# Pairing a minibinder with the strand edge of a DUF1273 family protein

An exposed strand edge poses a problem of selectivity. Its backbone offers hydrogen bonds to almost any partner strand, so recognition must also draw on the surrounding side chains. Here the edge belonged to a DUF1273 family protein from a Clostridia bacterium, flanked by greasy and charged groups, and the partner was a 70-residue minibinder. All structures and effects below are a structural model's predictions, plausible but unverified.

Target sequence: MIITFFGHSDFVSTPEVKGRLSEIIEESAKAGELTLYFGGYGNFDEFAFSVANSLKHKTRARHIFVTPYITESYEKNHLSYIKESYDGILYPPLEGVPYRFAISARNKWLVENSDLIVFFVRRRFGGAYTAYLHAKKKGKQIINLCNFSKTE

Starting binder: MWEIEKIEGDRVYVRLRYKGLTLPVLFSRDGGTSEVRYESPSSKKILSREFRRELERVRREALAEAERRQ

The two are predicted to dock like this:
């Protein structure tokens, strides 16, 4: 089973969200081999990695960093997002994607190539919301760990 | 320098030597992915444009060799 995570970059955790995320990861590991895909960007991704890493002794999950297309700018500016405790780096087939779409293309790949997508999305804008809409469009299994804010 | 360790259907397992590292690599023919297992602190060497180009070359060569063996 493959799980990936999307949430707002200003995410702040609560014990309730931590408990729900922990339960999702532990229960998924009982069903068979578990792989977790991480994009390494924003507070929710860092939070999800921290929770997953604390459970690794129970789950034995593989923690995989999934790269965008590596540009010069990405190479220089994003190495600090890479945790040394990942089990590997996955290079998706993003050749031919225009440079400015490298991140969004990687995010679309993550949605399309994961079995379950766990969200923390409450605003109807931004990259995490875009991923949420794509997951719904593709009929993916999703869990949102919060409710959408009222608009209007 | 690379060597095929095993082939399991669409999955080709390769040992890749790169800048003093020995890296287990999995090329998936279906889906077109390359997965590099790494040992800390090797991440800087393999998150570069130079490594990506080398990985793409090794992928092409390894998949061609795997095809010949089947």
């Amino acid at each position: 089973m493959i799980i990936t995570f999307f949430g707002h970059s200003d995410f702040v955790s609560t014990p309730e969200v931590k408990g729900r995320l922990s339960e999702i990861i532990e229960e998924s590991a009982k069903a068979g081999e578990l792989t977790l895909y991480f994009g390494g960007y924003g507070n929710f991704d860092e939070f999800a990695f921290s929770v997953a890493n604390s459970l690794k002794h129970k789950t034995r999950a593989r923690h995989i960093f999934v790269t965008p297309y590596i540009t010069e700018s990405y190479e220089k500016n994003h190495l600090s997002y890479i945790k040394e405790s990942y089990d590997g780096i996955l290079y998706p087939p993003l050749e031919g994607v225009p440079y400015r779409f490298a991140i969004s293309a990687r995010n679309k790949w993550l949605v399309e190539n994961s079995d379950l997508i766990v969200f923390f999305v409450r605003r109807r804008f931004g990259g995490a919301y875009t991923a949420y809409l794509h997951a719904k469009k593709k009929g993916k299994q999703i869990i949102n760990l919060c409710n959408f804010s009222k608009t209007e | 320098m690379w060597e095929i360790e095993k082939i399991e259907g669409d999955r080709v397992y390769v040992r890749l030597r790169y800048k003093g590292l020995t890296l287990p690599v999995l090329f998936s023919r279906d889906g077109g992915t390359s997965e590099v297992r790494y040992e800390s602190p090797s991440s800087k060497k393999i998150l570069s444009r130079e490594f990506r180009r080398e990985l793409e070359r090794v992928r092409r060569e390894a998949l061609a060799e795997a095809e010949r063996r089947q």

Initially, binder S34 and V36 paired through their backbones with target Y91 and I89, while binder E35 formed a salt bridge with target R62. A binder loop and helix covered the neighbouring surface. Substitutions always refer to the binder.

## R52M

Helix residue R52 rested against target Y69 and I70. Compared with the starting design, the R52M variant was predicted to bind tighter, and it became the running best. Methionine kept both contacts and added target Y91, suggesting that a flexible, uncharged chain suited this aromatic patch.

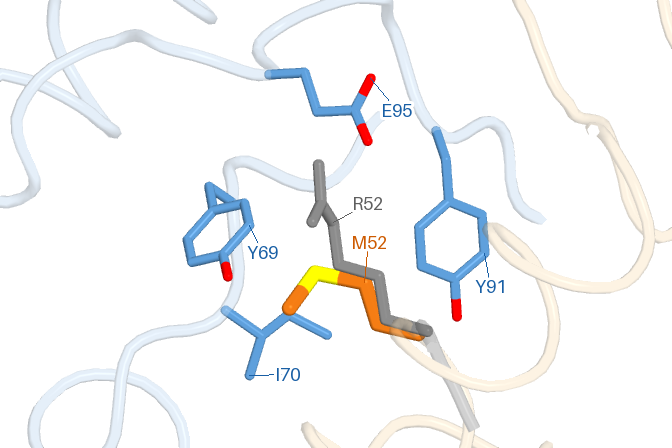
R52M beside target Y69, I70, Y91 and E95, with the old side chain gray, the new one orange and target residues blue. Only one of the repeated predictions is pictured each time, with dashes for its possible hydrogen bonds; the description keeps to bonds found in a majority of the models.

## S43M

Loop residue S43 only grazed target E84. Put simply, S43M made the modelled binder stick far less tightly, and it was dropped. The variant had no reliable placement, so its contacts could not explain the loss.

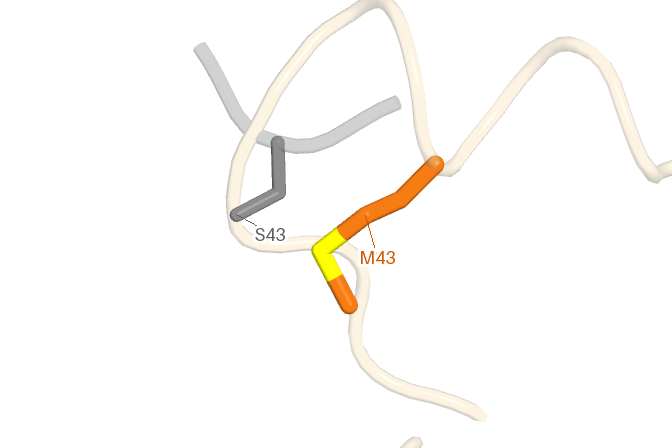
S43M laid onto the earlier design's pose, with no target residue close enough to draw.

## Y38V

Y38, just past the pairing strand, shared a backbone hydrogen bond with target D87 and leaned on target I89. What was modelled here was Y38V, and it appeared to impair binding severely. No dependable complex emerged to show why, and tyrosine stayed.

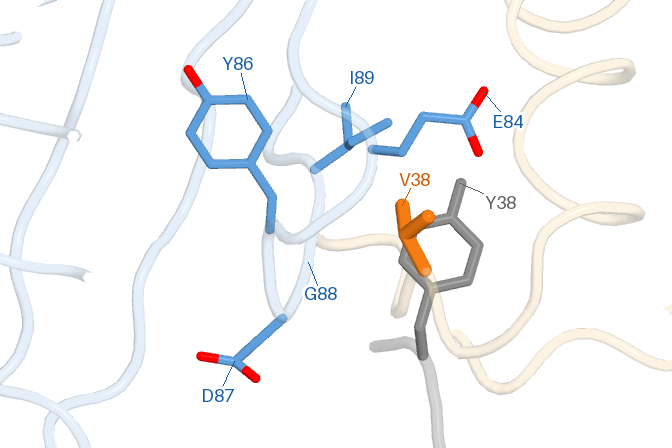
Y38V laid onto the earlier design's pose, near target D87, G88 and I89.

## P41G+M52Q

Loop residue P41 brushed target E84, and M52 touched target Y69, I70 and Y91. P41G+M52Q likely favored complex formation, and the pair was carried forward.

Q52 lost the contact with target Y91 but kept the other two and hydrogen-bonded to the backbone of target I70. The G41 backbone and S43 both bonded to target E84. Glycine may have freed the loop while glutamine's amide anchored the helix, but neither substitution could be credited alone.

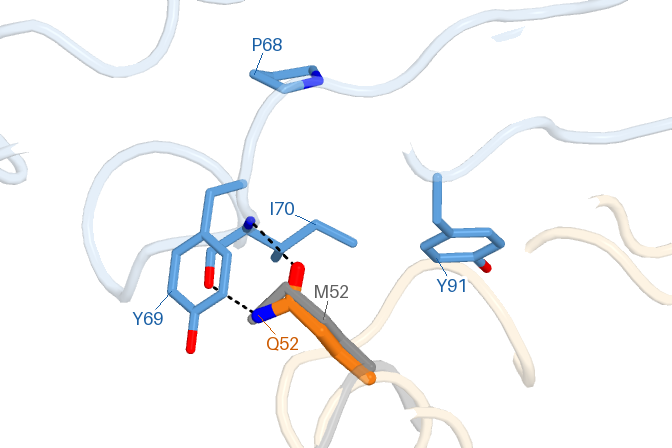
M52Q beside target P68, Y69, I70 and Y91.

## Q52A+L55A

Q52 held target Y69 and I70, while L55, a helical turn away, lay against target Y91. The binder was changed by Q52A+L55A, and what followed for predicted binding was a large impairment. The discarded variant could not be placed with confidence. Two methyl groups probably left too little of the helix facing the target.

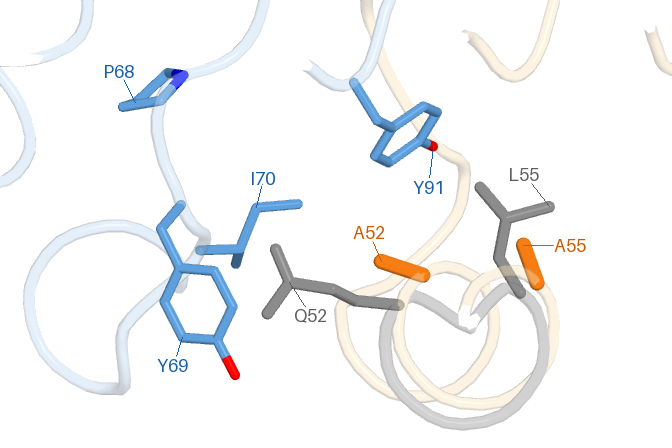
Q52A+L55A laid onto the earlier design's pose, near target Y69, I70 and Y91.

## K44H+Q52L

Loop residue K44 skimmed target E84, and Q52 supplied the hydrogen bond to target I70. Against the running best, the K44H+Q52L variant was predicted to bind far more weakly and was set aside.

H44 found no lasting partner, L52 touched only target Y91, and binder R49 lost its packing against target E75. Branched leucine may have lacked the reach of methionine or glutamine, though histidine could share the blame.

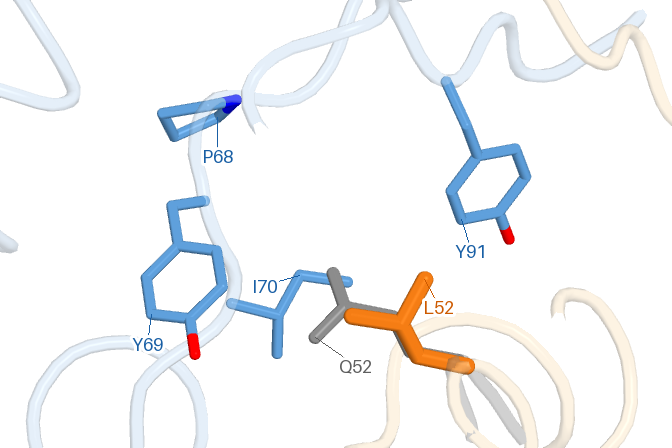
Q52L beside target P68, Y69, I70 and Y91.

## Y38V+S43M

In the running best, Y38 lay against target G88 and I89, and S43 hydrogen-bonded to target E84. Put simply, Y38V+S43M made the modelled binder stick more tightly, and both substitutions were kept.

V38 made a backbone hydrogen bond with target D87 and nestled against target D87, G88 and I89. M43 reached target Y86 and I89, while G41 lost its bond to target E84. Each substitution had been very costly alone, so the smaller valine may have made room for methionine, which replaced lost nonpolar bulk. However, G41 and Q52 had arrived in the meantime and may also have mattered.

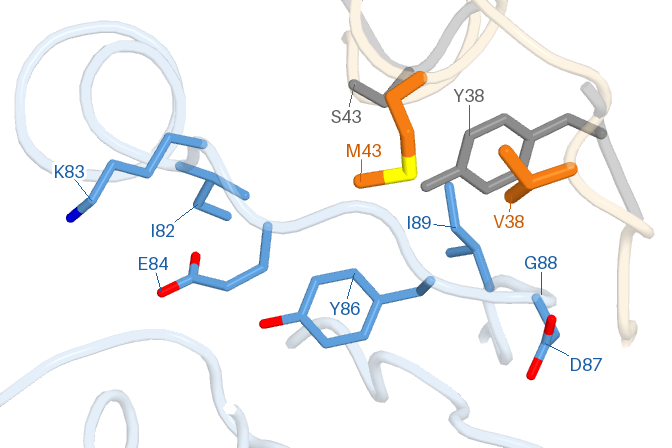
Y38V+S43M beside target E84, Y86, D87, G88 and I89.

## G32D+E56D

Strand residue G32 grazed target Y91, P92 and P93, and helix residue E56 grazed target Y69 and E95. When G32D+E56D was modelled, it appeared to leave binding essentially unaffected, and it was not adopted. D32 met target P93, D56 made no persistent contact, and the M43 backbone bonded to target E84. These changes were perhaps too peripheral to matter.

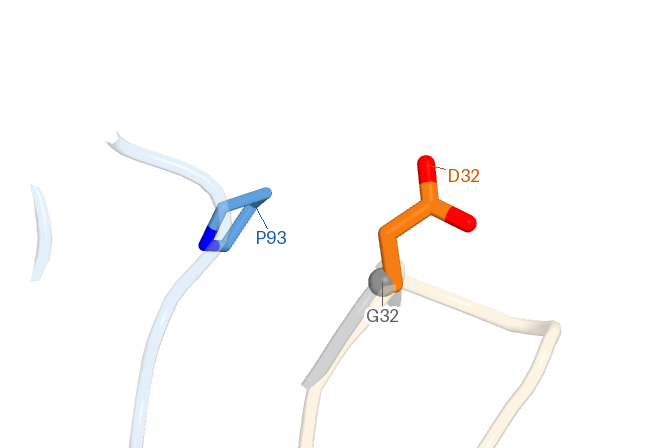
G32D beside target P93.

## L55F

L55 sat against the ring of target Y91. L55F likely disfavored complex formation strongly, so leucine remained. Phenylalanine still touched that tyrosine, but binder V36 lost contact with it and binder I46 lost its backbone hydrogen bond to it. The larger, rigid ring probably crowded a snug cluster.

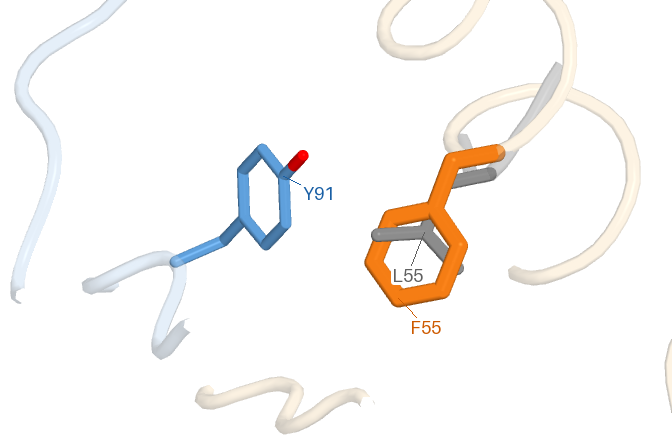
L55F beside target Y91.

## V38A+L55P

V38 covered target D87, G88 and I89, and L55 adjoined target Y91. The binder was changed by V38A+L55P, with a severe predicted impairment, and the pair was rejected. No trustworthy arrangement was found. Alanine offers less surface and proline disrupts helices, so either could have been responsible.

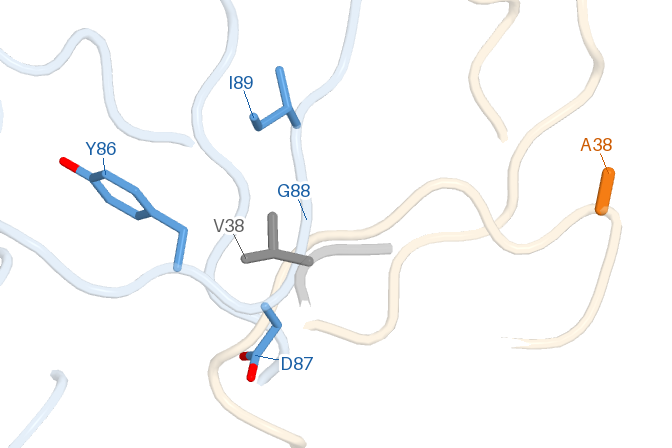
V38A laid onto the earlier design's pose, near target Y86, D87, G88 and I89.

## D30G+L47Y

Loop residue D30 had no regular target partner, whereas loop residue L47 lay among target F65, L79 and I89. The D30G+L47Y variant and the running best were predicted to bind about equally, so the running best stood.

G30 remained out of contact. Y47 kept leucine's partners, added target T67, I70, Y74 and I82, and hydrogen-bonded to target T67 and Y74. Binder M43 and K44 gained backbone bonds to target E84, but I46 lost its bond to target Y91. That loss, or the cost of burying a hydroxyl, may have offset the gains.

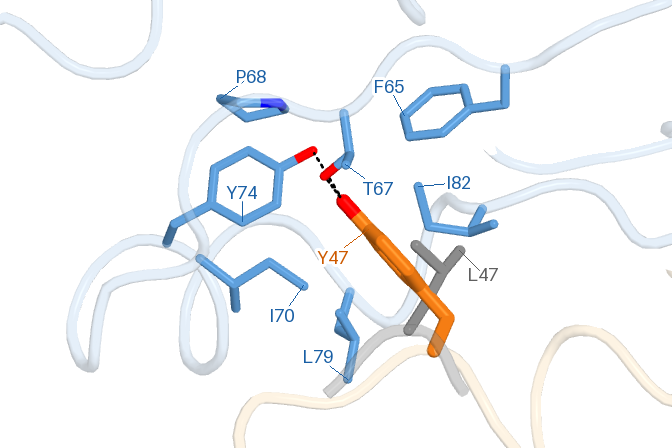
L47Y among target F65, T67, I70, Y74, L79 and I82.

## R49L

Helix residue R49 stretched across target I70, T71, E72 and E75, with its backbone hydrogen-bonded to the last of these. Put simply, R49L left the modelled binder sticking much as before, and arginine was retained. Leucine preserved the contact with target I70 and the backbone bond, suggesting that arginine's charged tip added little.

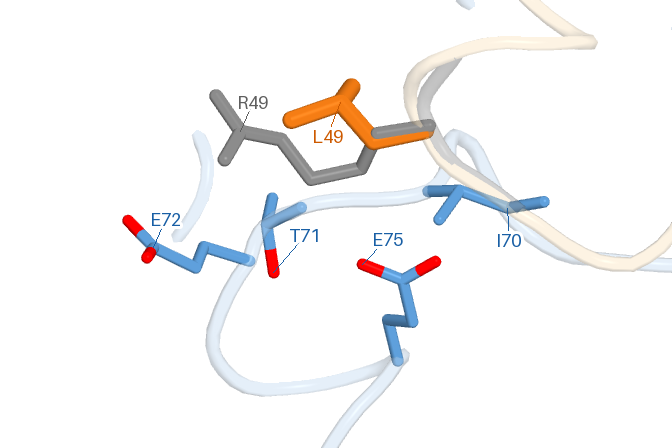
R49L beside target I70, T71, E72 and E75.

## G32L+R37M

G32 lay loosely by target Y91, P92 and P93, and strand residue R37 brushed target D87 and G88. Modelled together, G32L+R37M appeared to impair binding and was dropped.

L32 touched target P93, and M37 only skimmed target R62, D87 and G88. Binder E56 and R59 even gained contacts with target E95, the latter a salt bridge. The contacts did not explain the decline.

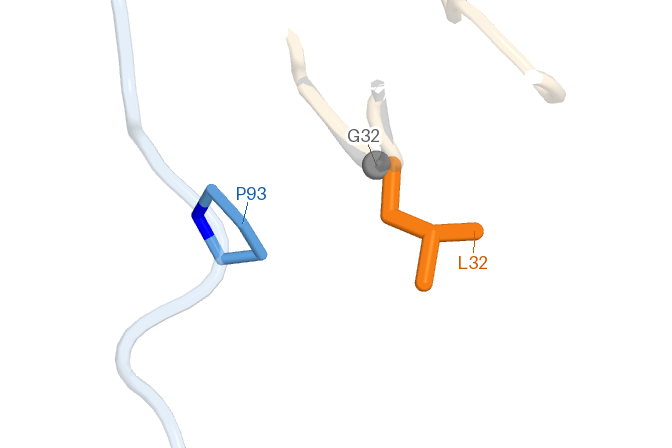
G32L beside target P93.

## S34Y+F51M

S34 paired through its backbone with target Y91, and helix residue F51 leaned on the same tyrosine. S34Y+F51M likely disfavored complex formation by a wide margin and was not kept.

Y34 preserved the pairing and, along with Q52, gained packing against target Y91, but M51 scarcely reached it. Losing the phenylalanine ring or crowding in a tyrosine may have spoiled the fit.

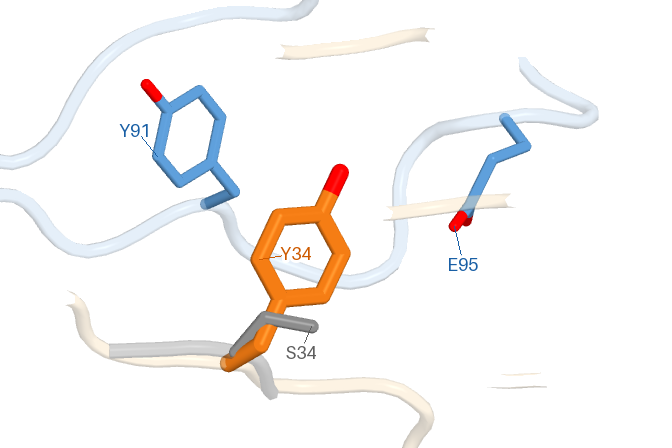
S34Y beside target Y91 and E95.

## S34A+E35K

S34 paired with target Y91, and its strand neighbour E35 formed the salt bridge with target R62. The binder was changed by S34A+E35K, and the predicted consequence was impairment, so both original residues stayed.

A34 maintained the backbone pairing, but K35 merely brushed target I89 and L90. Reversing the charge opposite an arginine was the likelier cause, although it was not tested alone.

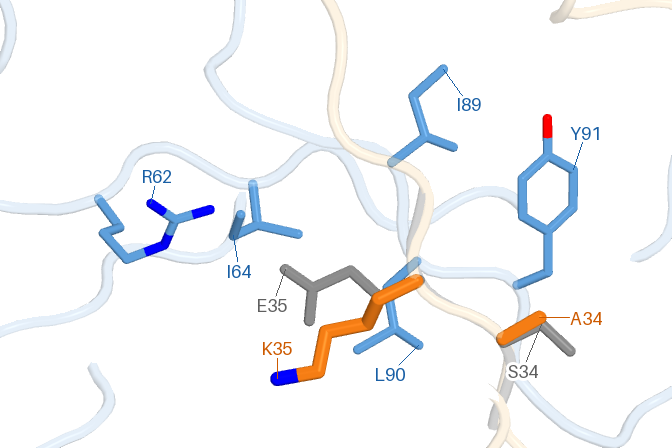
S34A+E35K near target R62, I64, I89, L90 and Y91.

## T33I+K44Y

Strand residue T33 rested on target L90 and W109, while K44 lightly touched target S80 and I82. Against the running best, the T33I+K44Y variant was predicted to bind more weakly and was discarded. I33 kept threonine's partners without adding any, and Y44 had no stable contact. The cause remained unclear, though both candidates that replaced K44 fared worse.

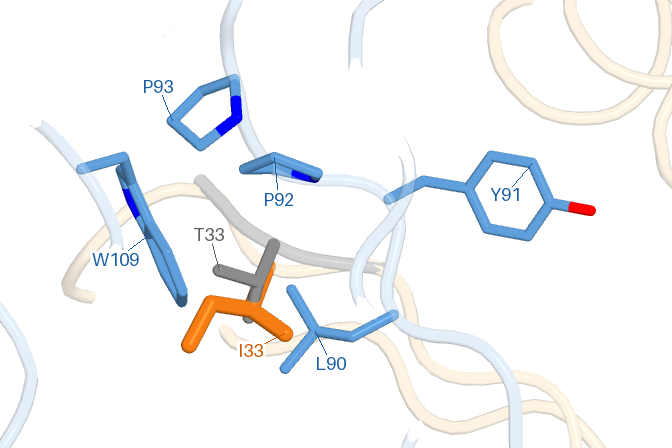
T33I beside target L90, Y91, P92, P93 and W109.

## G32D+L47T

G32 was at the fringe near target Y91, P92 and P93, and L47 sat against target F65, L79 and I89. Put simply, G32D+L47T made the modelled binder stick less tightly, and it was not adopted.

D32 again met target P93, while T47 made only glancing contacts and no longer reached target L79. Since G32D had been tolerated in another pair, the short, polar threonine probably underfilled this greasy hollow.

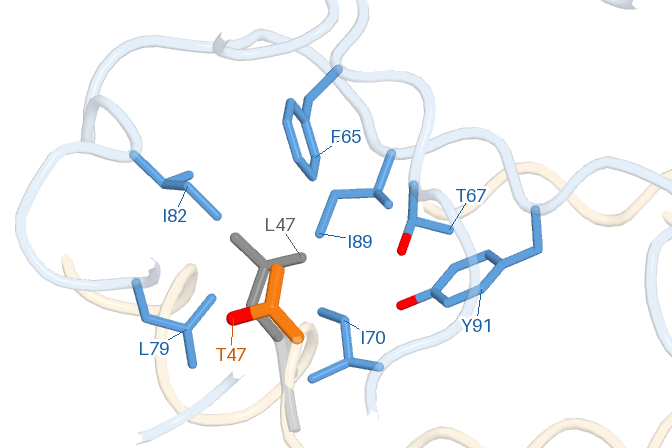
L47T among target F65, T67, I70, L79, I82, I89 and Y91.

## What this target wants from a binder

The best design overall was the one obtained with Y38V+S43M. It differed from the start by Y38V+P41G+S43M+R52Q, had a confidently modelled interface and was predicted to bind far better.

Final binder: MWEIEKIEGDRVYVRLRYKGLTLPVLFSRDGGTSEVRVESGSMKKILSREFQRELERVRREALAEAERRQ

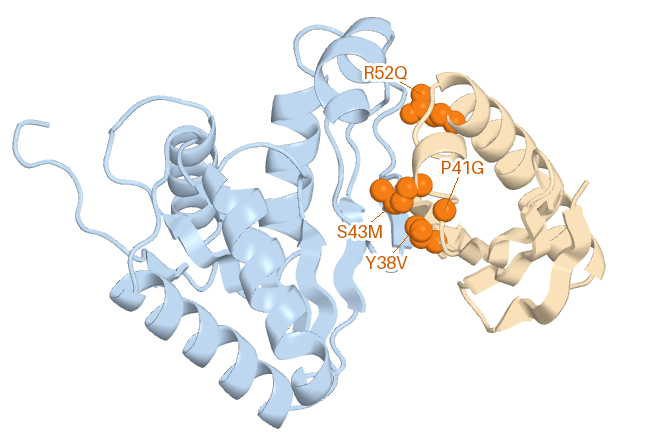
The final complex, with the target pale blue, the binder pale orange and side chains that differ from the start as orange spheres.

The predictions favored a binder whose positions 34, 36 and 38 paired through the backbone with target Y91, I89 and D87. Along that strand, an acid at 35 faced target R62, and threonine at 33 sufficed against target L90 and W109.

In the binder's loop, they favored compact valine at 38 together with long, nonpolar methionine at 43, in a design with glycine at 41. Position 47 appeared to need hydrophobic bulk, with leucine or tyrosine serving. In its helix, F51 and L55 fitted around target Y91, and glutamine at 52 bonded to the backbone of target I70, while position 49 did not require a charge.

The predictions argued against enlarging L55 or introducing Y38V or S43M alone. On the less certain evidence of paired substitutions, they also discouraged shortening residues 47, 52 and 55, replacing F51 or K44, and putting a positive charge at 35. Additional contacts alone did not ensure better predicted binding.